The binder covers a largely helical surface of a DUF2203 domain-containing protein from an Acidobacteriota bacterium, where nonpolar and aromatic side chains lie among polar and charged ones, bordered by a short strand and loops. It is a 92-residue minibinder that meets this surface with its first and fourth helices. All structures and binding outcomes here come from computation, and none from measurement.

Target sequence: MKLFTLEEANNLLSEIKKLFSQIDGQRSILQKLAPEVKRASEQASNGGGGIPDGPRYAKALNGFMGGVQAILAHGVEVKDFDRGLCDFPSLRDGRVVYLCWQRGEDSIEWWHDIDSGFAGRQRIKEVKSLKFKVQRKMPVTNLSIQPRL

Starting binder sequence: MTTLEQLKNIGLNSVKIIVKMDPDFDQKLVEEFEASRDDPKKFKDLGLKAMRKFKSRQQNKPPSARTEFMIELADYQGDFLKEVYKQYLANQ

Structure prediction before any mutation:
Amino acid sequence: MKLFTLEEANNLLSEIKKLFSQIDGQRSILQKLAPEVKRASEQASNGGGGIPDGPRYAKALNGFMGGVQAILAHGVEVKDFDRGLCDFPSLRDGRVVYLCWQRGEDSIEWWHDIDSGFAGRQRIKEVKSLKFKVQRKMPVTNLSIQPRL
Amino acid sequence: MTTLEQLKNIGLNSVKIIVKMDPDFDQKLVEEFEASRDDPKKFKDLGLKAMRKFKSRQQNKPPSARTEFMIELADYQGDFLKEVYKQYLANQ
Repeated sequence: MKLFTLEEANNLLSEIKKLFSQIDGQRSILQKLAPEVKRASEQASNGGGGIPDGPRYAKALNGFMGGVQAILAHGVEVKDFDRGLCDFPSLRDGRVVYLCWQRGEDSIEWWHDIDSGFAGRQRIKEVKSLKFKVQRKMPVTNLSIQPRL
Repeated sequence: MTTLEQLKNIGLNSVKIIVKMDPDFDQKLVEEFEASRDDPKKFKDLGLKAMRKFKSRQQNKPPSARTEFMIELADYQGDFLKEVYKQYLANQ
């Protein structure tokens, strides 16, 4: 499980928004084909059929699943794909919590315990001077950690 | 124009993407599906079996926007696996 800092999660939001737009566009195409998909699927059980407009379906599915994969590959948990509700695993006081974001919010401002979900989210307290004092002590000596990066 | 090999890659990767959303999913079935890549009928049959099992598991959970989306994914993927097999037959 990838653990995000607040900064890492916020830096990912533009990519996540782009991926949700890709998912929405391809999902719309798949949904428009759905009546034909249902009919072809029933006929495939009888040894015939396939999806009308098969090449268009394949391209839409590839783009749709590619978008889903790209979000998941970042280690993000998507709780609601329609709303774009995302949980980013993070560490808070030695335990795993979720940084909570949904499409329409400018940045990540909320967190919640693994069990409490969106309804239990709490505002992340701003820690401007604390950030500078702590130096973002990266346990791995700036684990970020790619010494060369 | 997507080749049969590209369609098989999409089919395999898509099943693996979908089942990762359910951490308790039957990994032995996923391994059997992956191993069937060069047997087109078995690839279709095992992929459809995986999607049916995946759907059943989501349907046995409390309904949510997430489980509904996961079921939708499995339905699209099942229909795609049938298309991959159709393309194999067309190329014989």

Each design makes one edit to the incumbent, the best binder so far, and is compared with it. Edits always refer to binder positions.

L73H, in helix 4, is predicted to diminish binding greatly. The binder's L73 rests against target F64, whereas the histidine variant cannot be placed on the target with confidence. A bulky polar ring may fit poorly beside this phenylalanine, though there is no reliable structure to confirm it.

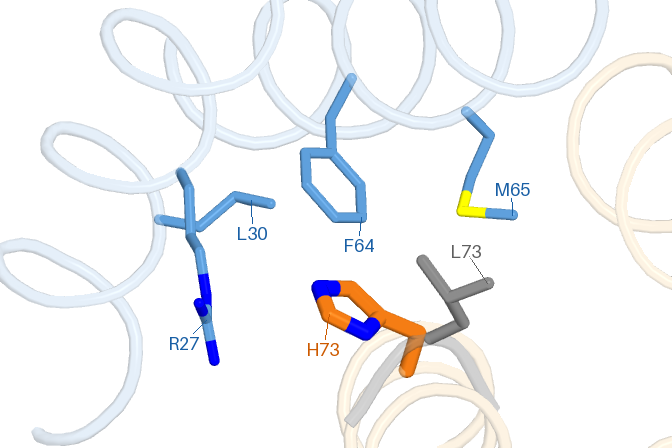
L73H near target R27, L30, F64 and M65, with the old side chain in gray, the new one in orange and target residues in blue. Throughout, dashed lines are the polar contacts of just the one model drawn; the text follows the consensus of the predictions, so the two can differ.

With I17Q, in helix 1, predicted affinity falls steeply. The isoleucine lies against target M65 and Q69, but glutamine finds no lasting partner. The binder shifts, and its R66 loses a hydrogen bond to the backbone of target V78. An amide is probably a poor substitute for the nonpolar surface that covers the methionine.

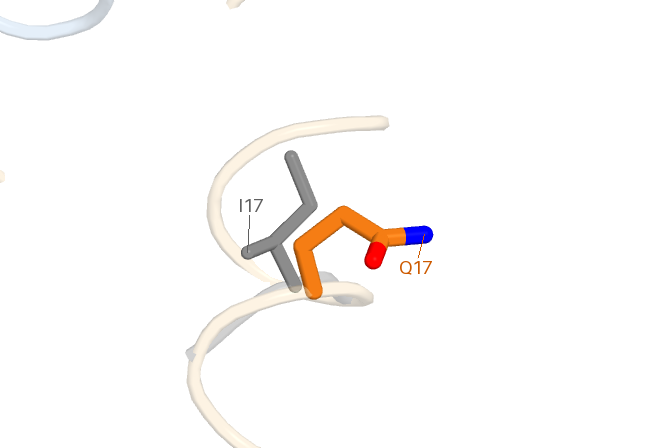
I17Q, with the old binder laid onto the new pose and no target residue near enough to draw.

The Y76W design, altered in helix 4, is expected to be a much weaker binder. Tyrosine contacts target L30 and F64. Tryptophan keeps L30 and the backbone hydrogen bond to target Y57, but leaves F64 for target R27, Q31 and A34. The larger ring apparently cannot sit where tyrosine does, and its new neighbours do not compensate.

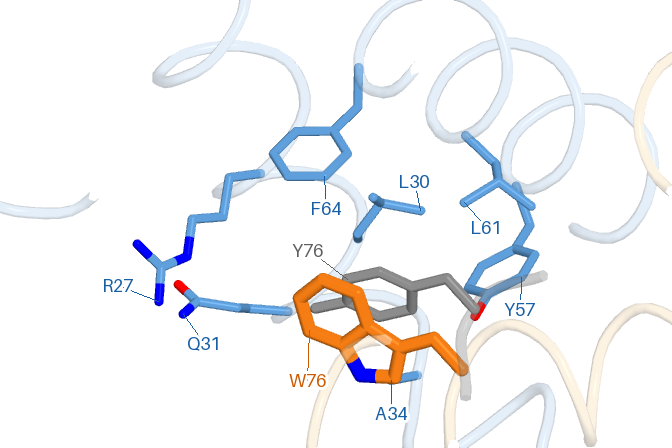
Y76W among target R27, L30, Q31, A34, Y57, L61 and F64.

E72I, also in helix 4, is predicted to be very harmful. The glutamate forms a salt bridge with target R27, which isoleucine cannot do, and the variant has no reliable binding pose. This suggests that the charge pair helps to position the helix.

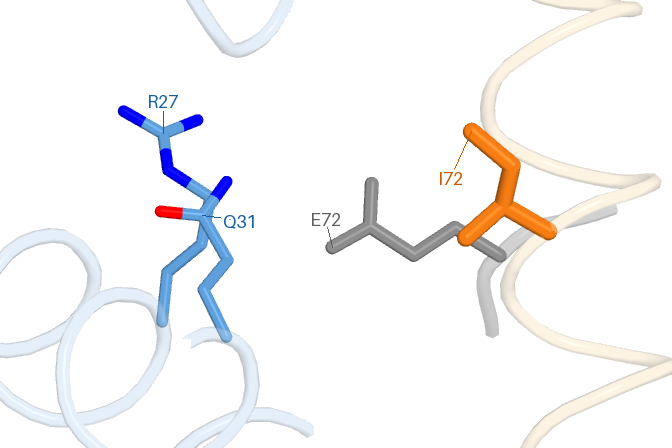
E72I beside target R27 and Q31.

I17L is predicted to diminish binding sharply. Leucine retains target Q69 but trades target M65 for L72, and the binder's Y76 loses its backbone hydrogen bond to target Y57. Since leucine and isoleucine differ only in branching, hydrophobicity alone seems insufficient here: the side chain may need a shape that reaches M65.

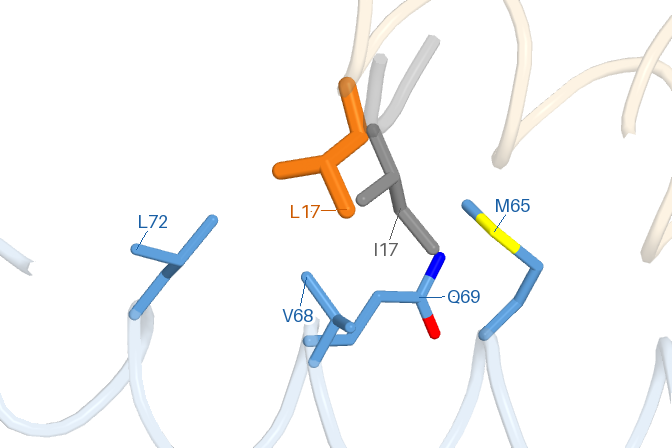
I17L with target M65, V68, Q69 and L72.

With F80L, in helix 4, predicted affinity rises, and this design becomes the incumbent. Leucine touches target Y57, A58 and L61, just as phenylalanine does. Elsewhere, binder Y76 and Q77 gain packing against target Y57 and M65, respectively, and binder K86 hydrogen-bonds to the backbone of target A40, while helix 1 gives up some contacts. The smaller side chain may let helix 4 settle more snugly.

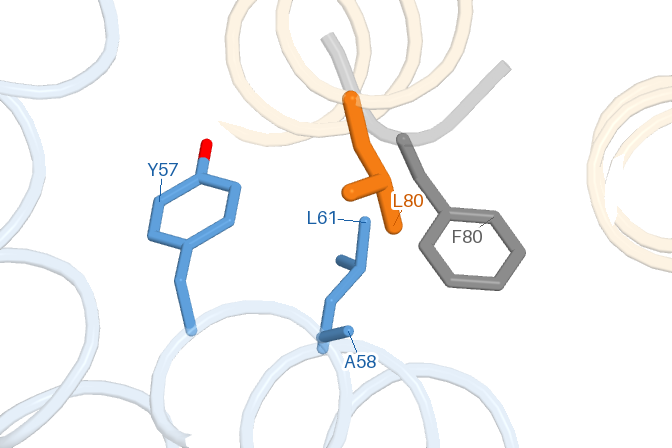
F80L against target Y57, A58 and L61.

K20A, in helix 1, is expected to give a far weaker binder. The lysine only grazes target L72, yet with alanine there the complex cannot be modelled confidently. So slight a contact does not explain the loss.

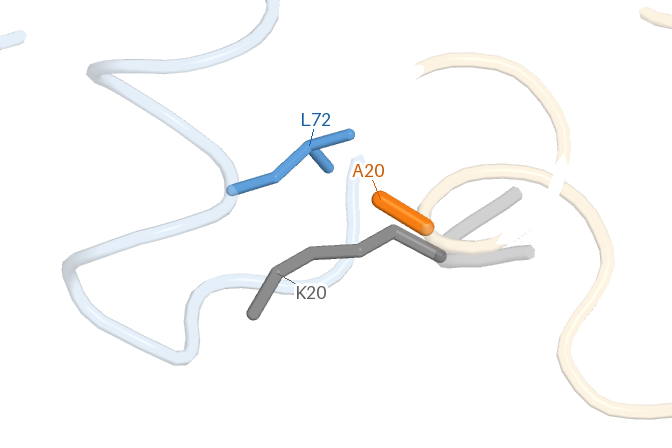
K20A near target L72, with the variant laid onto the earlier design's pose.

L73N is predicted to be harmless, but brings no gain and is not kept. Asparagine lies against target M65, while the binder's Q77 loses that contact and its D79 moves from target K38 to V37. Position 73 can therefore accept a polar group, and histidine's trouble may be its size or shape, although that edit is made without F80L.

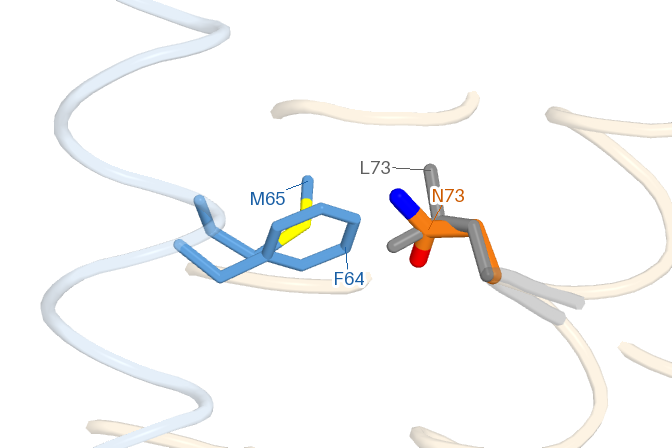
L73N beside target F64 and M65.

F69I, in helix 4, is predicted to boost binding, and joins F80L in the incumbent. Isoleucine keeps the hydrophobic cluster of target F64, V68 and F81 but no longer touches target R27. In helix 1, binder L7, I10 and S14 pick up target G54, A58 and M65, respectively, although binder R66 and E72 lose hydrogen bonds. A compact side chain plausibly covers the cluster while letting helix 1 come closer.

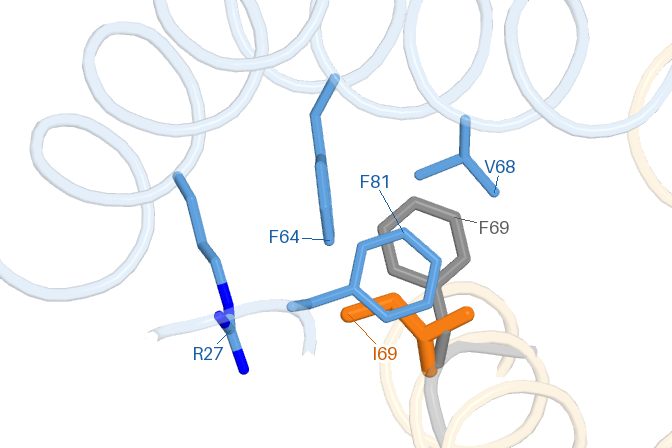
F69I with target R27, F64, V68 and F81, the old binder laid onto the new pose.

I10A, in helix 1, leaves predicted affinity about the same, so the incumbent stands. Alanine still touches target A58 and adds a backbone hydrogen bond to target N62. Binder N13 and S14 also hydrogen-bond to N62, while binder D79 loses its salt bridge with target K38. These changes may offset one another, and bulk at position 10 appears dispensable.

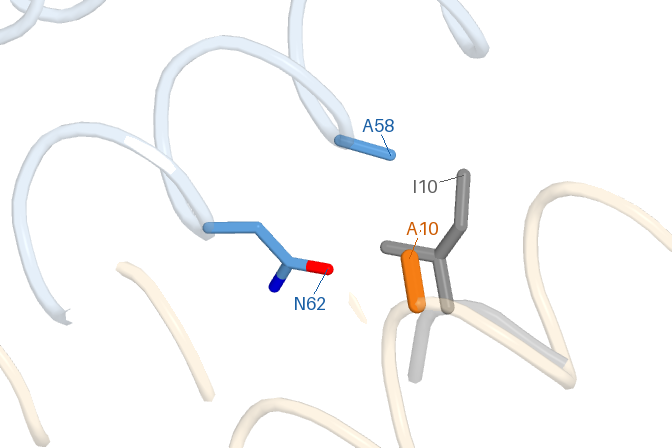
I10A next to target A58 and N62.

E83I, in helix 4, is predicted to be neutral and is set aside. Glutamate hydrogen-bonds to the backbone of target S41 and leans on target I51, whereas isoleucine packs against target V37 and S41. The salt bridge from binder D79 to target K38 is again lost, which hints that neither it nor the charge at position 83 is essential.

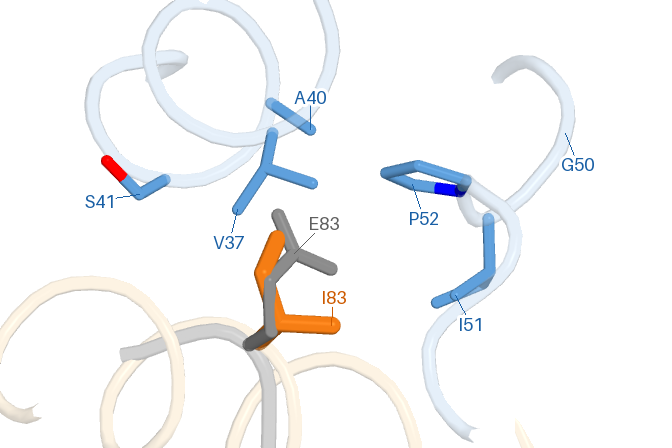
E83I among target V37, A40, S41, G50, I51 and P52.

The E83T design is expected to bind about as well as the incumbent, and does not replace it. Threonine preserves the glutamate's contacts with target S41 and I51 and adds a hydrogen bond to the backbone of target V37. Meanwhile, binder L7, I10 and S14 lose packing. Extra hydrogen bonding at this edge of the site yields no net predicted benefit, perhaps because water competes for the same groups.

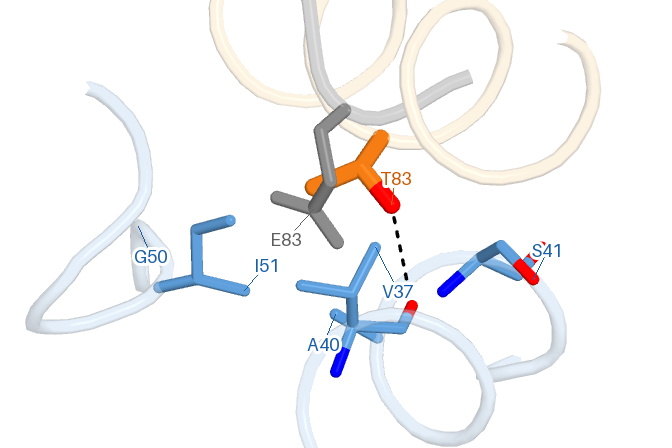
E83T among target V37, A40, S41, G50 and I51.

With S14Y, in helix 1, predicted affinity falls a long way. Both serine and tyrosine touch target M65, but binder L7, I18 and M21 lose their respective contacts with target G54, M65 and Q69, even as binder I10 gains target N62. The large ring probably props helix 1 away from the surface.

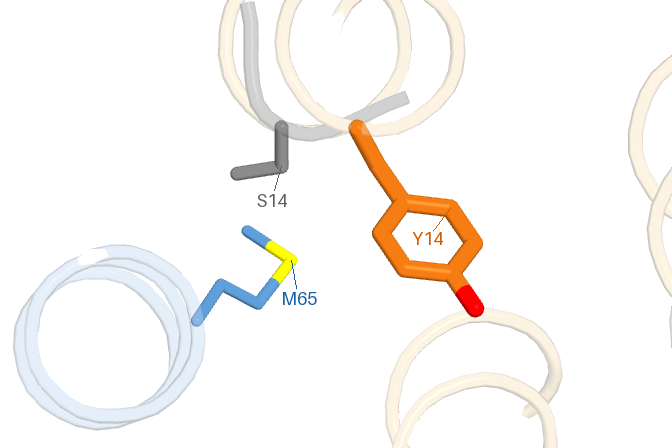
S14Y beside target M65.

I17F is predicted to be helpful, and is carried forward with F69I and F80L. Like isoleucine, phenylalanine spans target M65 and Q69. Binder K20, I69 and Q77 gain contacts with target Q69, R27 and M65, respectively, while binder L7, I10 and S14 lose theirs. Aromatic rings pair well with methionine, so better coverage of M65 is a plausible cause, consistent with glutamine and leucine both losing that residue.

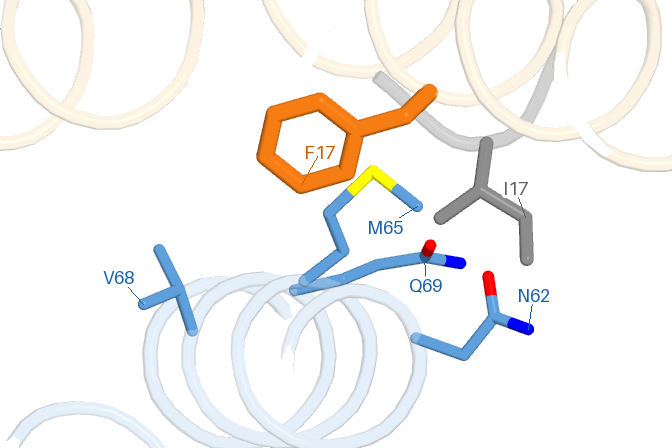
I17F with target N62, M65, V68 and Q69.

M21V, in helix 1, is expected to make a weaker binder. Methionine reaches target Q69, but the shorter valine holds no consistent contact. Binder A65 also loses target F81, and binder I69 loses target R27 and V68, so the long side chain may support the seating of helix 4 as well.

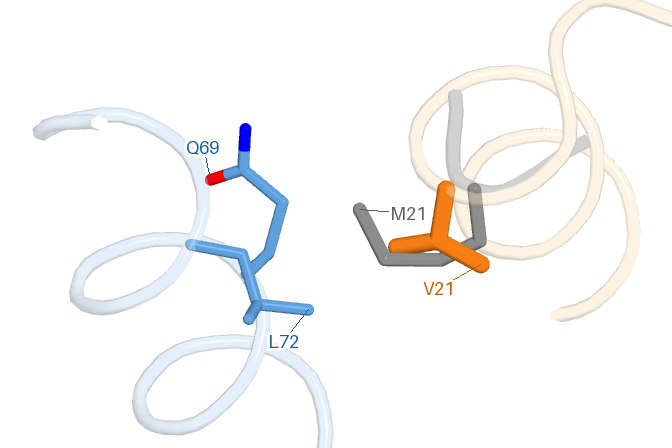
M21V near target Q69 and L72.

Q87E, in helix 4, is predicted to leave binding essentially unchanged and is not adopted. Glutamine merely brushes target G50 and I51, and glutamate rests on G50. The new charge forms no salt bridge on this loop, which may be why it matters little.

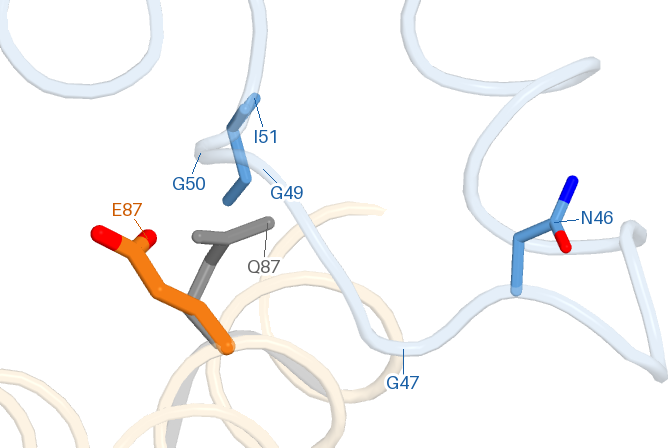
Q87E near target N46, G47, G49, G50 and I51.

The best design overall combines I17F, F69I and F80L. It is expected to be a much stronger binder than the starting design, and its interface is modelled with confidence.

Its sequence: MTTLEQLKNIGLNSVKFIVKMDPDFDQKLVEEFEASRDDPKKFKDLGLKAMRKFKSRQQNKPPSARTEIMIELADYQGDLLKEVYKQYLANQ

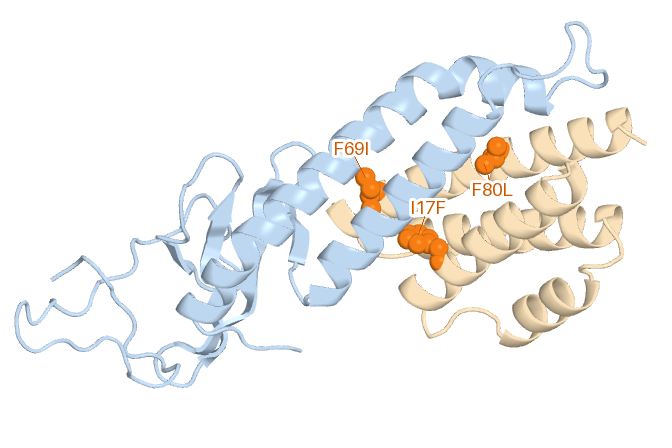
The whole final complex, with the target in pale blue, the binder in pale orange and the side chains changed by I17F, F69I and F80L as orange spheres.

The predictions favor a binder whose helix 4 lays moderately sized hydrophobic side chains along the target: isoleucine at position 69 on target F64, V68 and F81, and leucine at 80 on target Y57 and A58, each preferred to phenylalanine. Between them, they favor glutamate at 72 to pair with target R27, tyrosine at 76 against target L30, Y57 and F64, and leucine or the similarly sized asparagine at 73. On helix 1, they favor phenylalanine at 17 across target M65 and Q69, the long side chains of lysine at 20 and methionine at 21, and a small residue such as serine at 14.

Binder positions 10, 83 and 87 tolerate the substitutions tried, without predicted gain. The edits to avoid, as modelled, are those that put a larger ring at 14, 73 or 76, remove the acid at 72, shorten 20 or 21, or draw position 17 away from target M65.